Mutations in a minibinder against the acetylase RimI

The binder covered a mixed surface of aromatic, polar and charged side chains, spread over helices, strands and loops of RimI, the ribosomal protein S18 acetylase from Propionibacteriaceae. All structures and binding outcomes here come from calculation, and none was measured.

Target sequence: MECHVRPARPDEAAAVAELASATFPLACPADMGEDDIRDYSEGHLTESHFAAHLADPDADVLVCDGDGLVGYALVFHGEGARPSPEFGVTAAPASFLSKCYVRPDAHGSGVAKRLLDAAAATAAARGSTGLWLNVNYENFRAMRFYEKHGWRHTGYTEFKVGQRVHRDPVYEFRLHGADLRGEDSGT

Starting binder: DLLDFIREFLRENPELAEAESDPWRLFLAFAEWLARRNPELARAHDLSPPASSSSASSDDLERFLYLNGQFGRDSYHDFLPILRAFRRERAAQ

This is the structural model for those sequences.
């Protein structure tokens, strides 16, 4: 699928919200209830939420524009991107890739890779030395995708409730020096 | 909606919003305020632990929101731009 990755315009908040609402359920575990999916979408994936992100100087909303919008990424910088020390992220300052979603009919066409490359470029333009994300510990497809594209596993989110430890893997993509040659130690 | 509650929290607590420089601490205060005001909405956004975790301390809640809760982190990202806008408007007055 041919598309061009660019910053979303402020007047595109509704279109991005529709894309996000259409793609979020496809990323959910099969046992997630319809009410929970609806509640998340109504709480975080509305036009008002994307309008706020588009107006936020510490956020970038990126879209892949082909025959309509076929994918998007949401990147935070500054305070909203600061990792916990436990995550093993070594970049300082770092940017955070919060969301990266692609319509199913564009899967396998390189849209996700183009969105990742654009996210890295915008993080570099902001002076970040790296990008980080966390992914659900059961999402092995996403983990393999990130590792294939030069992201390095650096640690885990960790949170104890009693004796149970909740762990989602954290990945980092370094932007300085190593990215110019495509060689970093985690690939 | 969550964004309206964030605005209401800041309007009701302007001295706290001015005195507390750490946006994370303000967000924790918002989460606790929302849990009293609308406990169903707070739970739906992972801004309070599930009922089975009700014995957790406030330090555990903070770590839950920061480290584990995908939805809680999303709410923090909604909170930050509204806080910044609130502060800009008050500084202009």
């Amino acid at each position: 699928m041919e598309c061009h990755v660019r910053p979303a315009r402020p007047d595109e908040a509704a279109a991005v919200a529709e894309l996000a609402s259409a793609t979020f359920p496809l990323a959910c575990p099969a046992d997630m209830g319809e009410d929970d999916i609806r509640d998340y979408s109504e709480g975080h994936l509305t036009e008002s939420h994307f309008a706020a992100h588009l107006a936020d100087p510490d956020a970038d909303v990126l879209v892949c524009d082909g025959d309509g919008l076929v994918g998007y990424a949401l990147v935070f910088h500054g305070e909203g991107a600061r990792p916990s020390p436990e995550f093993g992220v070594t970049a300082a300052p770092a940017s955070f890739l919060s969301k990266c979603y692609v319509r199913p009919d564009a899967h396998g066409s390189g849209v996700a890779k183009r969105l990742l490359d654009a996210a890295a470029a915008t993080a570099a333009a902001r002076g970040s030395t790296g990008l980080w994300l966390n992914v659900n510990y059961e999402n092995f497809r996403a983990m393999r995708f990130y590792e294939k594209h030069g992201w390095r596993h650096t640690g885990y989110t960790e949170f104890k409730v009693g004796q149970r430890v909740h762990r989602d893997p954290v990945y980092e993509f370094r932007l300085h020096g190593a990215d110019l040659r495509g060689e970093d130690s985690g690939t | 909606d969550l964004l309206d509650f964030i605005r209401e929290f800041l309007r009701e607590n302007p001295e706290l919003a001015e005195a507390e420089s750490d946006p994370w601490r303000l967000f924790l205060a918002f989460a606790e305020w929302l849990a009293r005001r609308n406990p169903e909405l707070a739970r739906a956004h992972d801004l309070s632990p599930p009922a089975s975790s009700s014995s957790a301390s406030s330090d555990d809640l903070e770590r839950f929101l920061y480290l584990n809760g995908q939805f809680g982190r999303d709410s923090y990202h909604d909170f930050l731009p509204i806080l910044r806008a609130f502060r800009r408007e008050r500084a202009a007055q």

This helical binder of 93 residues met the target mainly through its fifth and sixth helices. Each candidate was built on the baseline, meaning the best design up to that point, and ranked against it.

The first candidate had tyrosine in place of both Leu67, which lay against target Glu158 and Phe159, and Leu80, which touched target Glu79. The pair was predicted to be damaging. No reliable bound arrangement emerged, so crowding by the larger rings is only a guess.

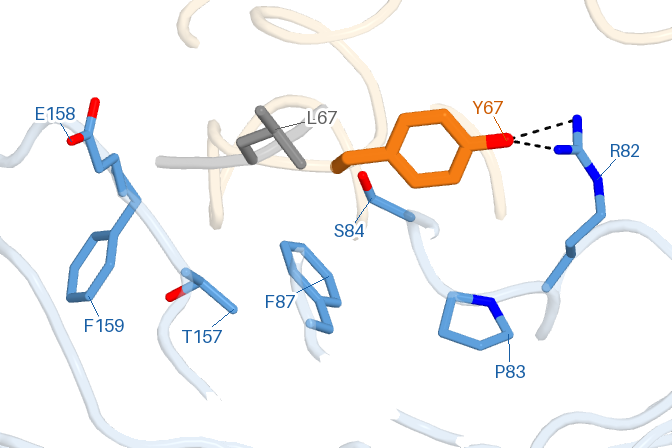
Tyrosine (orange) in place of Leu67 (gray), with target residues including Phe87, Glu158 and Phe159 in blue. Dashes in these pictures mark polar contacts in a single prediction; a bond that most other predictions lack is treated as absent in the text.

Next came arginine alone in place of Leu67, beside the same target Glu158 and Phe159. It was predicted to be tolerated, and the baseline stayed. Arg67 formed salt bridges with target Glu86 and Glu158 and a backbone hydrogen bond with Phe159, but binder Phe64 lost its contact with that ring, perhaps cancelling the gain.

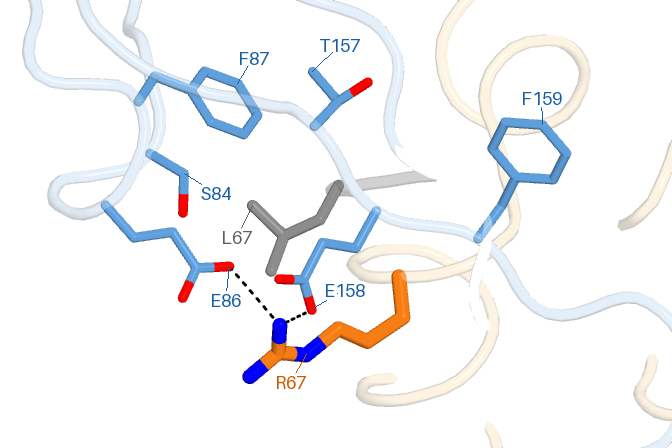
Arginine in place of Leu67, with target Glu86, Glu158 and Phe159.

The third candidate put lysine in place of Arg63, arginine in place of Gln70 and glutamate in place of Asp74. The first two positions only grazed the target, whereas Asp74 hydrogen-bonded to target Tyr40, touched His44 and paired with Lys99. The calculation strongly disfavored the set and settled on no convincing complex. Glutamate may have been too long, or Arg70 may have repelled the target lysine.

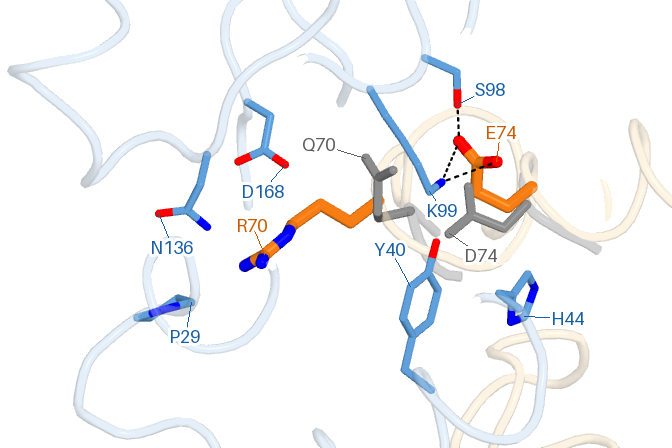
Glutamate in place of Asp74 and arginine in place of Gln70, with target Tyr40, His44 and Lys99.

Isoleucine in place of Asp74 came with leucine in place of both Phe64 and His77. Phe64 had touched target Phe159, while His77 sat against target Phe76 and Phe96 and hydrogen-bonded to the Gly80 backbone. By the model, this candidate was far less likely to bind. Its placement was uncertain, plausibly because aliphatic side chains cannot supply the polar bonds of the sixth helix.

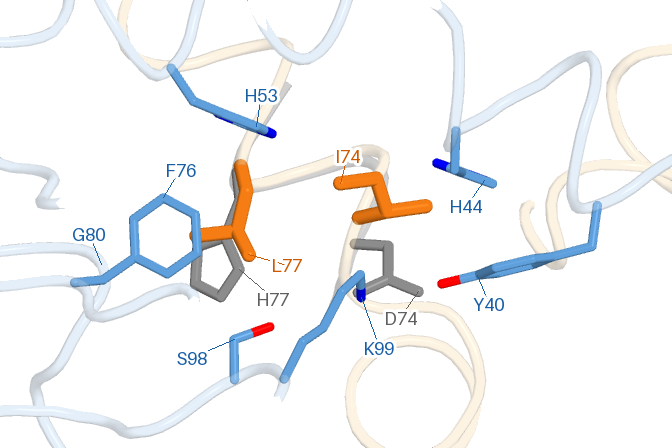
Leucine in place of His77 and isoleucine in place of Asp74, overlaid on the earlier pose, with target Tyr40, Phe76 and Lys99.

Serine in place of Asp60 altered a fifth-helix residue with no consistent target contact. The mutation was predicted to be neutral and was not kept. Serine found no partner either, suggesting that this charge mattered little.

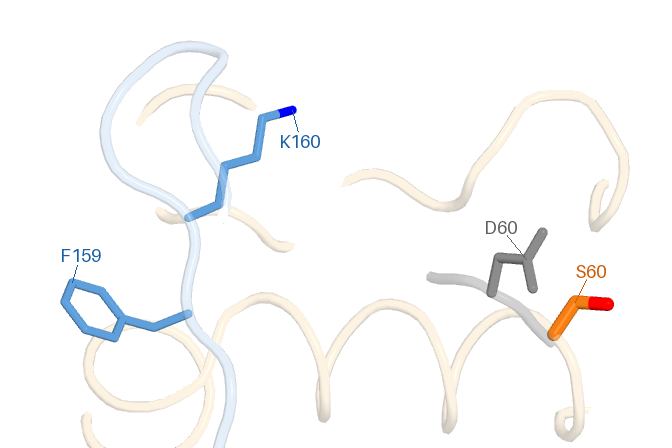
Serine in place of Asp60, with target Phe159 and Lys160.

Another candidate had leucine in place of Asp74, the partner of target Lys99, and histidine in place of Arg84, which formed salt bridges with target Asp56 and Asp58. It was predicted to be severely damaging. No dependable complex resulted, probably reflecting the removal of charge pairs at two points along the sixth helix.

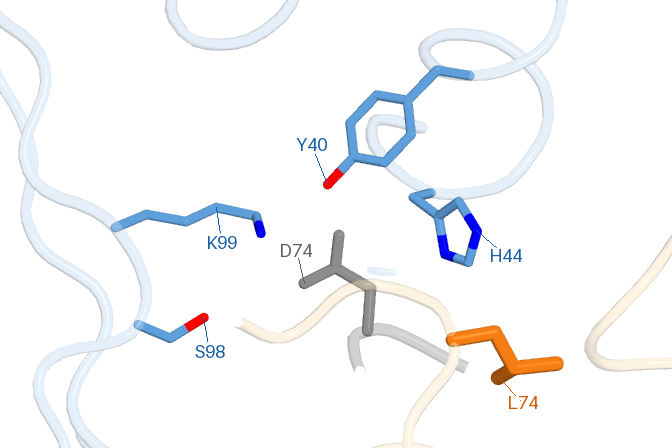
Leucine in place of Asp74, overlaid on the earlier pose, with target Tyr40, His44 and Lys99.

Leucine in place of Tyr66, methionine in place of Asn68 and asparagine in place of Leu80 changed residues that touched target Ser84, Phe159 and Glu79, respectively. The calculation heavily disfavored the trio. It could not place the binder with confidence, leaving no contacts to show which mutation was responsible.

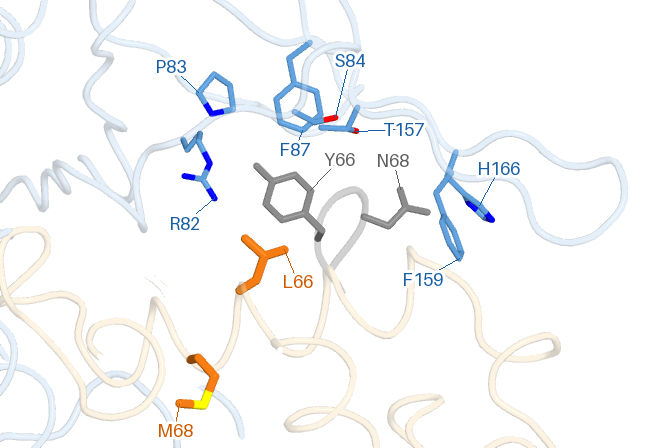
Leucine in place of Tyr66 and methionine in place of Asn68, overlaid on the earlier pose, with target Ser84 and Phe159.

The eighth candidate carried tyrosine in place of both Phe5 and Glu62, neither in steady contact, and glutamine in place of Phe71, which rested on target Met32 and Tyr40. It was predicted to be advantageous and became the baseline. Gln71 hydrogen-bonded to target His44, and the binder shifted, bringing Pro81 onto target Ala52 and taking Phe64 and Asn68 off target Phe159. The new bond is a plausible cause, as neither tyrosine engaged the target, but it was not tested alone.

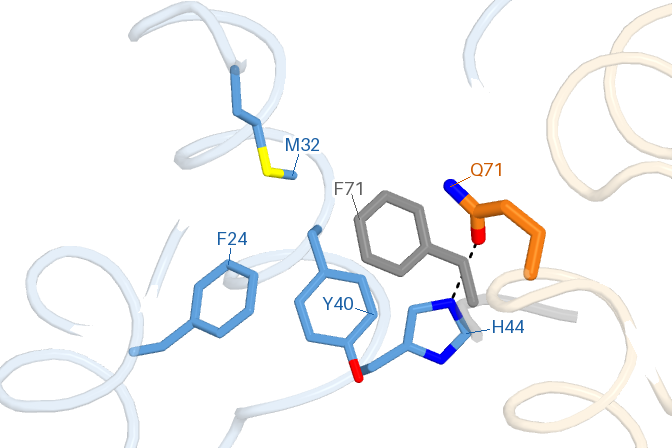
Glutamine in place of Phe71, with target Met32, Tyr40 and His44.

Leucine was then put in place of Pro81, which now lay against target Ala52 and Asp56. This candidate was less likely to bind, by the model. Leucine kept both contacts, but binder Gln71 lost its bond to target His44, so the extra bulk may have nudged the sixth helix.

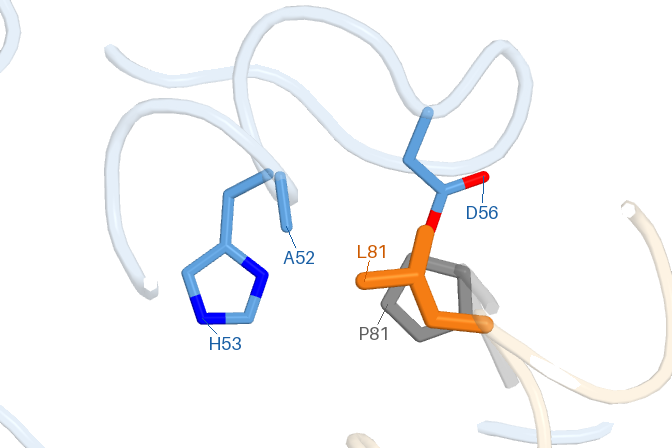
Leucine in place of Pro81, with target Ala52, His53 and Asp56.

Glutamine in place of Ile82 changed the neighboring residue, which had no lasting contact with the target. The mutation was predicted to be very damaging, and no trustworthy complex emerged. The contacts do not explain this, though isoleucine may have supported the binder's own fold.

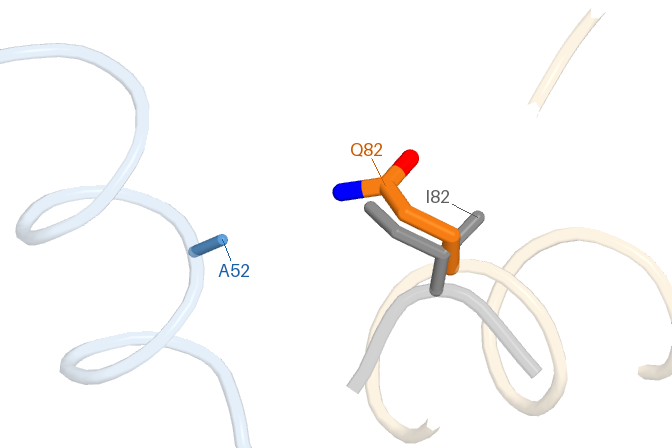
Glutamine in place of Ile82, with target Ala52.

Serine in place of Asn68 followed, at a position that no longer touched the target consistently. The calculation favored it, and it was carried forward. Ser68 lay against target Thr157 and Glu158 and hydrogen-bonded to the Glu158 backbone. Binder Arg63 also gained a salt bridge with target Glu79 and a bond to the backbone of target Arg82, despite approaching its positive charge. The shorter side chain probably allowed this shifted seating.

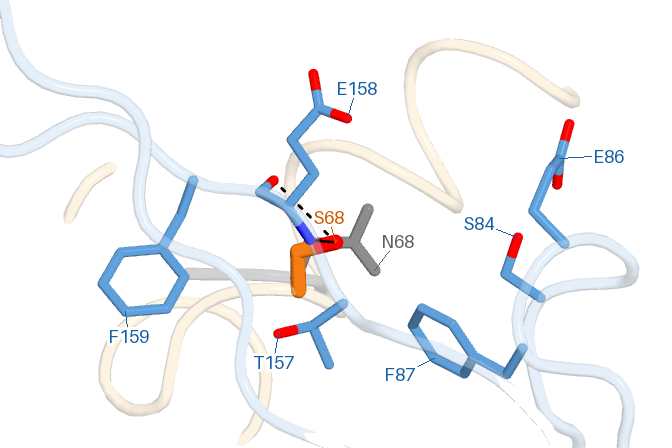
Serine in place of Asn68, with target Thr157, Glu158 and Phe159.

The twelfth candidate had isoleucine in place of Tyr76, which leaned on target Glu79 and hydrogen-bonded to it. By the model, binding was much less likely. Ile76 made no steady contact, the binder moved, and its Arg63 lost target Glu79 and Arg82. Isoleucine presumably lacked the reach and the hydroxyl to hold the glutamate.

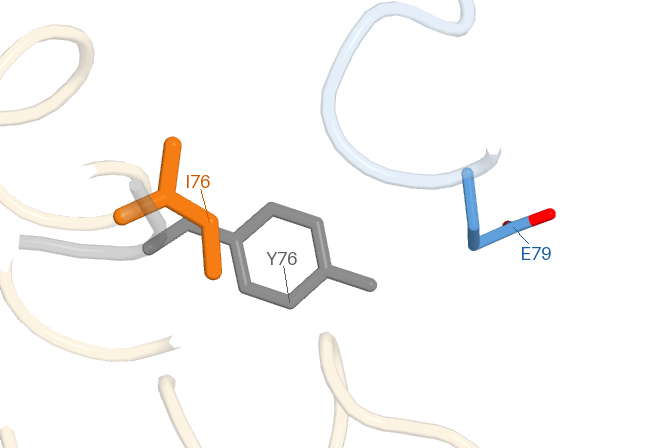
Isoleucine in place of Tyr76, with target Glu79.

Glutamine in place of Trp24 was combined with tyrosine in place of Asp74 and alanine in place of His77. Trp24 only brushed target Glu79 and Arg82, while Asp74 still held target Tyr40 and Lys99, and His77 target Phe76, Gly80 and Phe96. The combination was strongly disfavored by the calculation and had no well-defined binding mode. A lost salt bridge and a gap beside the target's rings could both have contributed.

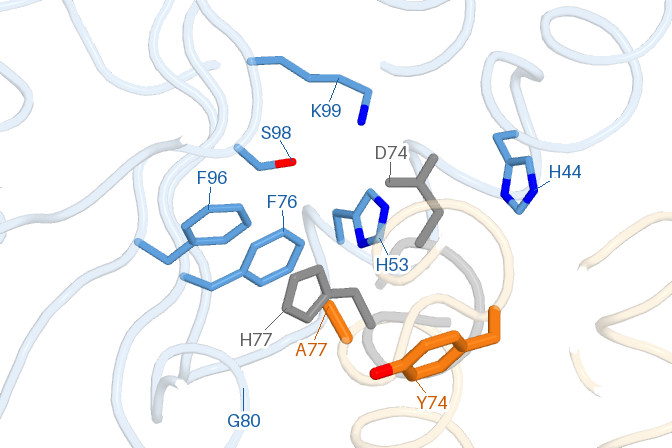
Alanine in place of His77 and tyrosine in place of Asp74, overlaid on the earlier pose, with target Phe76, Phe96 and Lys99.

The next candidate put tyrosine in place of both Leu3 and His45, and asparagine in place of Asp78. Leu3 had touched target Ser48 and His49, His45 had hydrogen-bonded to target His44, and Asp78 to both target histidines. The set was predicted to be highly damaging. Tyr3 kept leucine's contacts, Tyr45 met target Gly43 and His44 without a hydrogen bond, and Asn78 bonded to target His44 and His53. The binder shifted and its Arg63 left target Glu79 and Arg82, which may have mattered as much as the local changes.

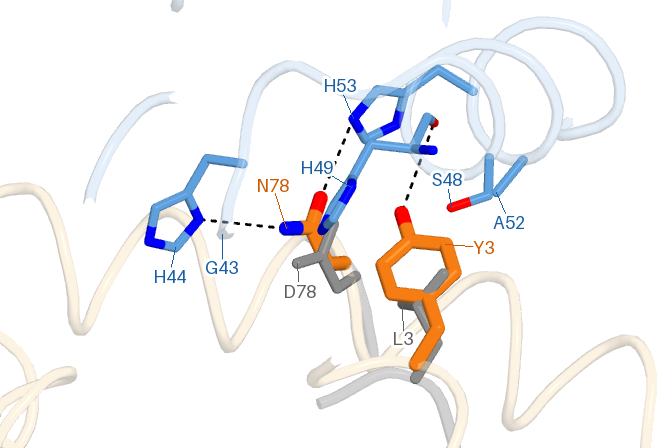
Tyrosine in place of Leu3 and asparagine in place of Asp78, with target His44, Ser48, His49 and His53.

Aspartate in place of both Arg63 and Arg84 came with valine in place of Leu67. Arg63 had paired with target Glu79, Arg84 with target Asp56 and Asp58, and Leu67 now rested on target Phe87. This candidate was far less likely to bind, by the model, and could not be positioned reliably. Repulsion between acidic groups is a likely reason.

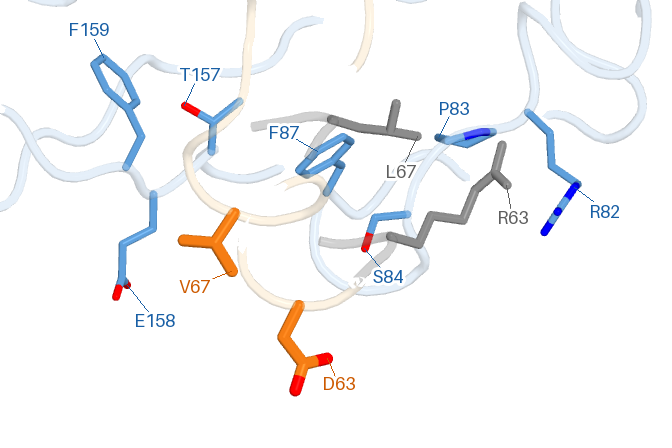
Aspartate in place of Arg63 and valine in place of Leu67, overlaid on the earlier pose, with target Arg82, Phe87 and Glu158.

Isoleucine in place of Leu67 changed only the side chain lying on target Phe87. The calculation disfavored it by a wide margin. Ile67 scarcely reached target Phe159, and the binder moved, separating its Arg63 from target Glu79 and Arg82. Since arginine had been tolerated on an earlier baseline, branching near the backbone seems a likelier problem than polarity.

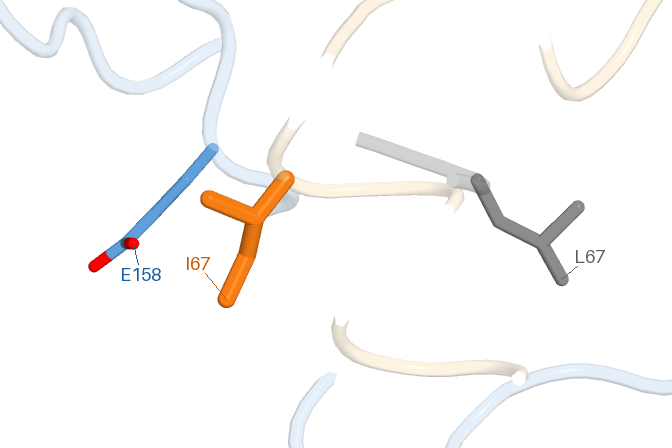
Isoleucine in place of Leu67, with the old binder overlaid on the new pose beside target Glu158.

Glycine in place of Pro23 was paired with asparagine back in place of Ser68. Pro23 had touched target Glu79, and Ser68 target Thr157 and Glu158. The pair was predicted to be advantageous and became the baseline. The backbones of binder Gly23 and Trp24 now hydrogen-bonded to target Glu79, while Tyr66 settled on target Phe87 and Leu67 on target Glu158. Asn68 had no steady partner, His45 left target His44, and Arg63 left target Glu79. Replacing proline frees a backbone amide, which may explain the gain, particularly as serine had earlier outranked asparagine, but glycine was never tested alone.

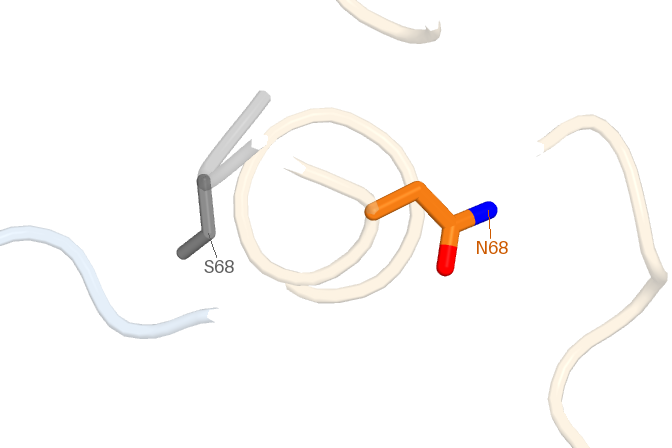
Asparagine in place of Ser68, with the old binder overlaid on the new pose.

Tyrosine in place of Arg84 changed the residue bridging target Asp56 and Asp58. It was predicted to be severely damaging. Tyr84 lay against target Asp56 and Pro57, but that packing apparently could not replace the salt bridges.

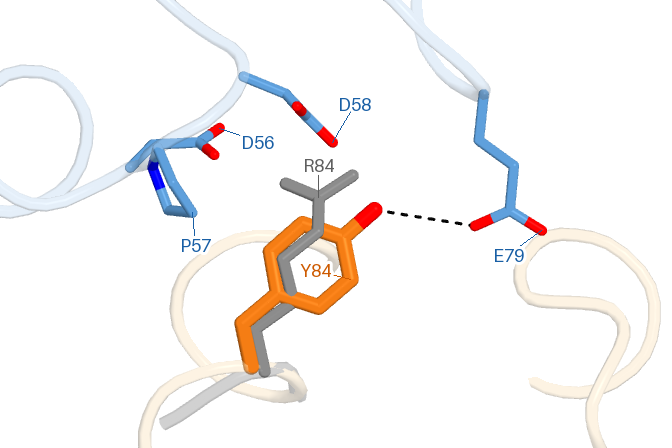
Tyrosine in place of Arg84, with target Asp56, Pro57 and Asp58.

The best design was therefore the seventeenth candidate, differing from the start by Tyr5, Gly23, Tyr62 and Gln71. By the model it was far more likely to bind than the start, and its interface was confidently predicted.

Final binder: DLLDYIREFLRENPELAEAESDGWRLFLAFAEWLARRNPELARAHDLSPPASSSSASSDDLYRFLYLNGQQGRDSYHDFLPILRAFRRERAAQ

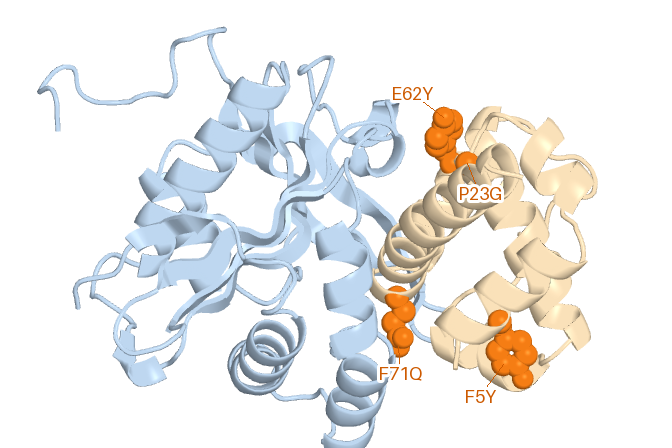
The final complex, with the target pale blue, the binder pale orange and side chains that differ from the start as orange spheres.

Against this target, the predictions favor a sixth helix that matches charges and hydrogen bonds. They point to a short acid at binder position 74 for target Tyr40 and Lys99, a polar ring at 77 for target Phe76, Gly80 and Phe96, and aspartate at 78 for target His44 and His49, although these positions changed only in combinations. Single mutations support tyrosine at 76 near target Glu79 and Gly80, compact proline at 81 against target Ala52 and Asp56, and arginine at 84 for target Asp56 and Asp58.

The favored combinations add glutamine at 71 for target His44 and free backbone amides at 23 and 24 for target Glu79. Position 67 suits leucine and tolerated arginine near target Glu158. The predictions argue against isoleucine at 67 or 76, extra bulk at 81, a polar replacement for Ile82, and giving up the charges at 74 and 84.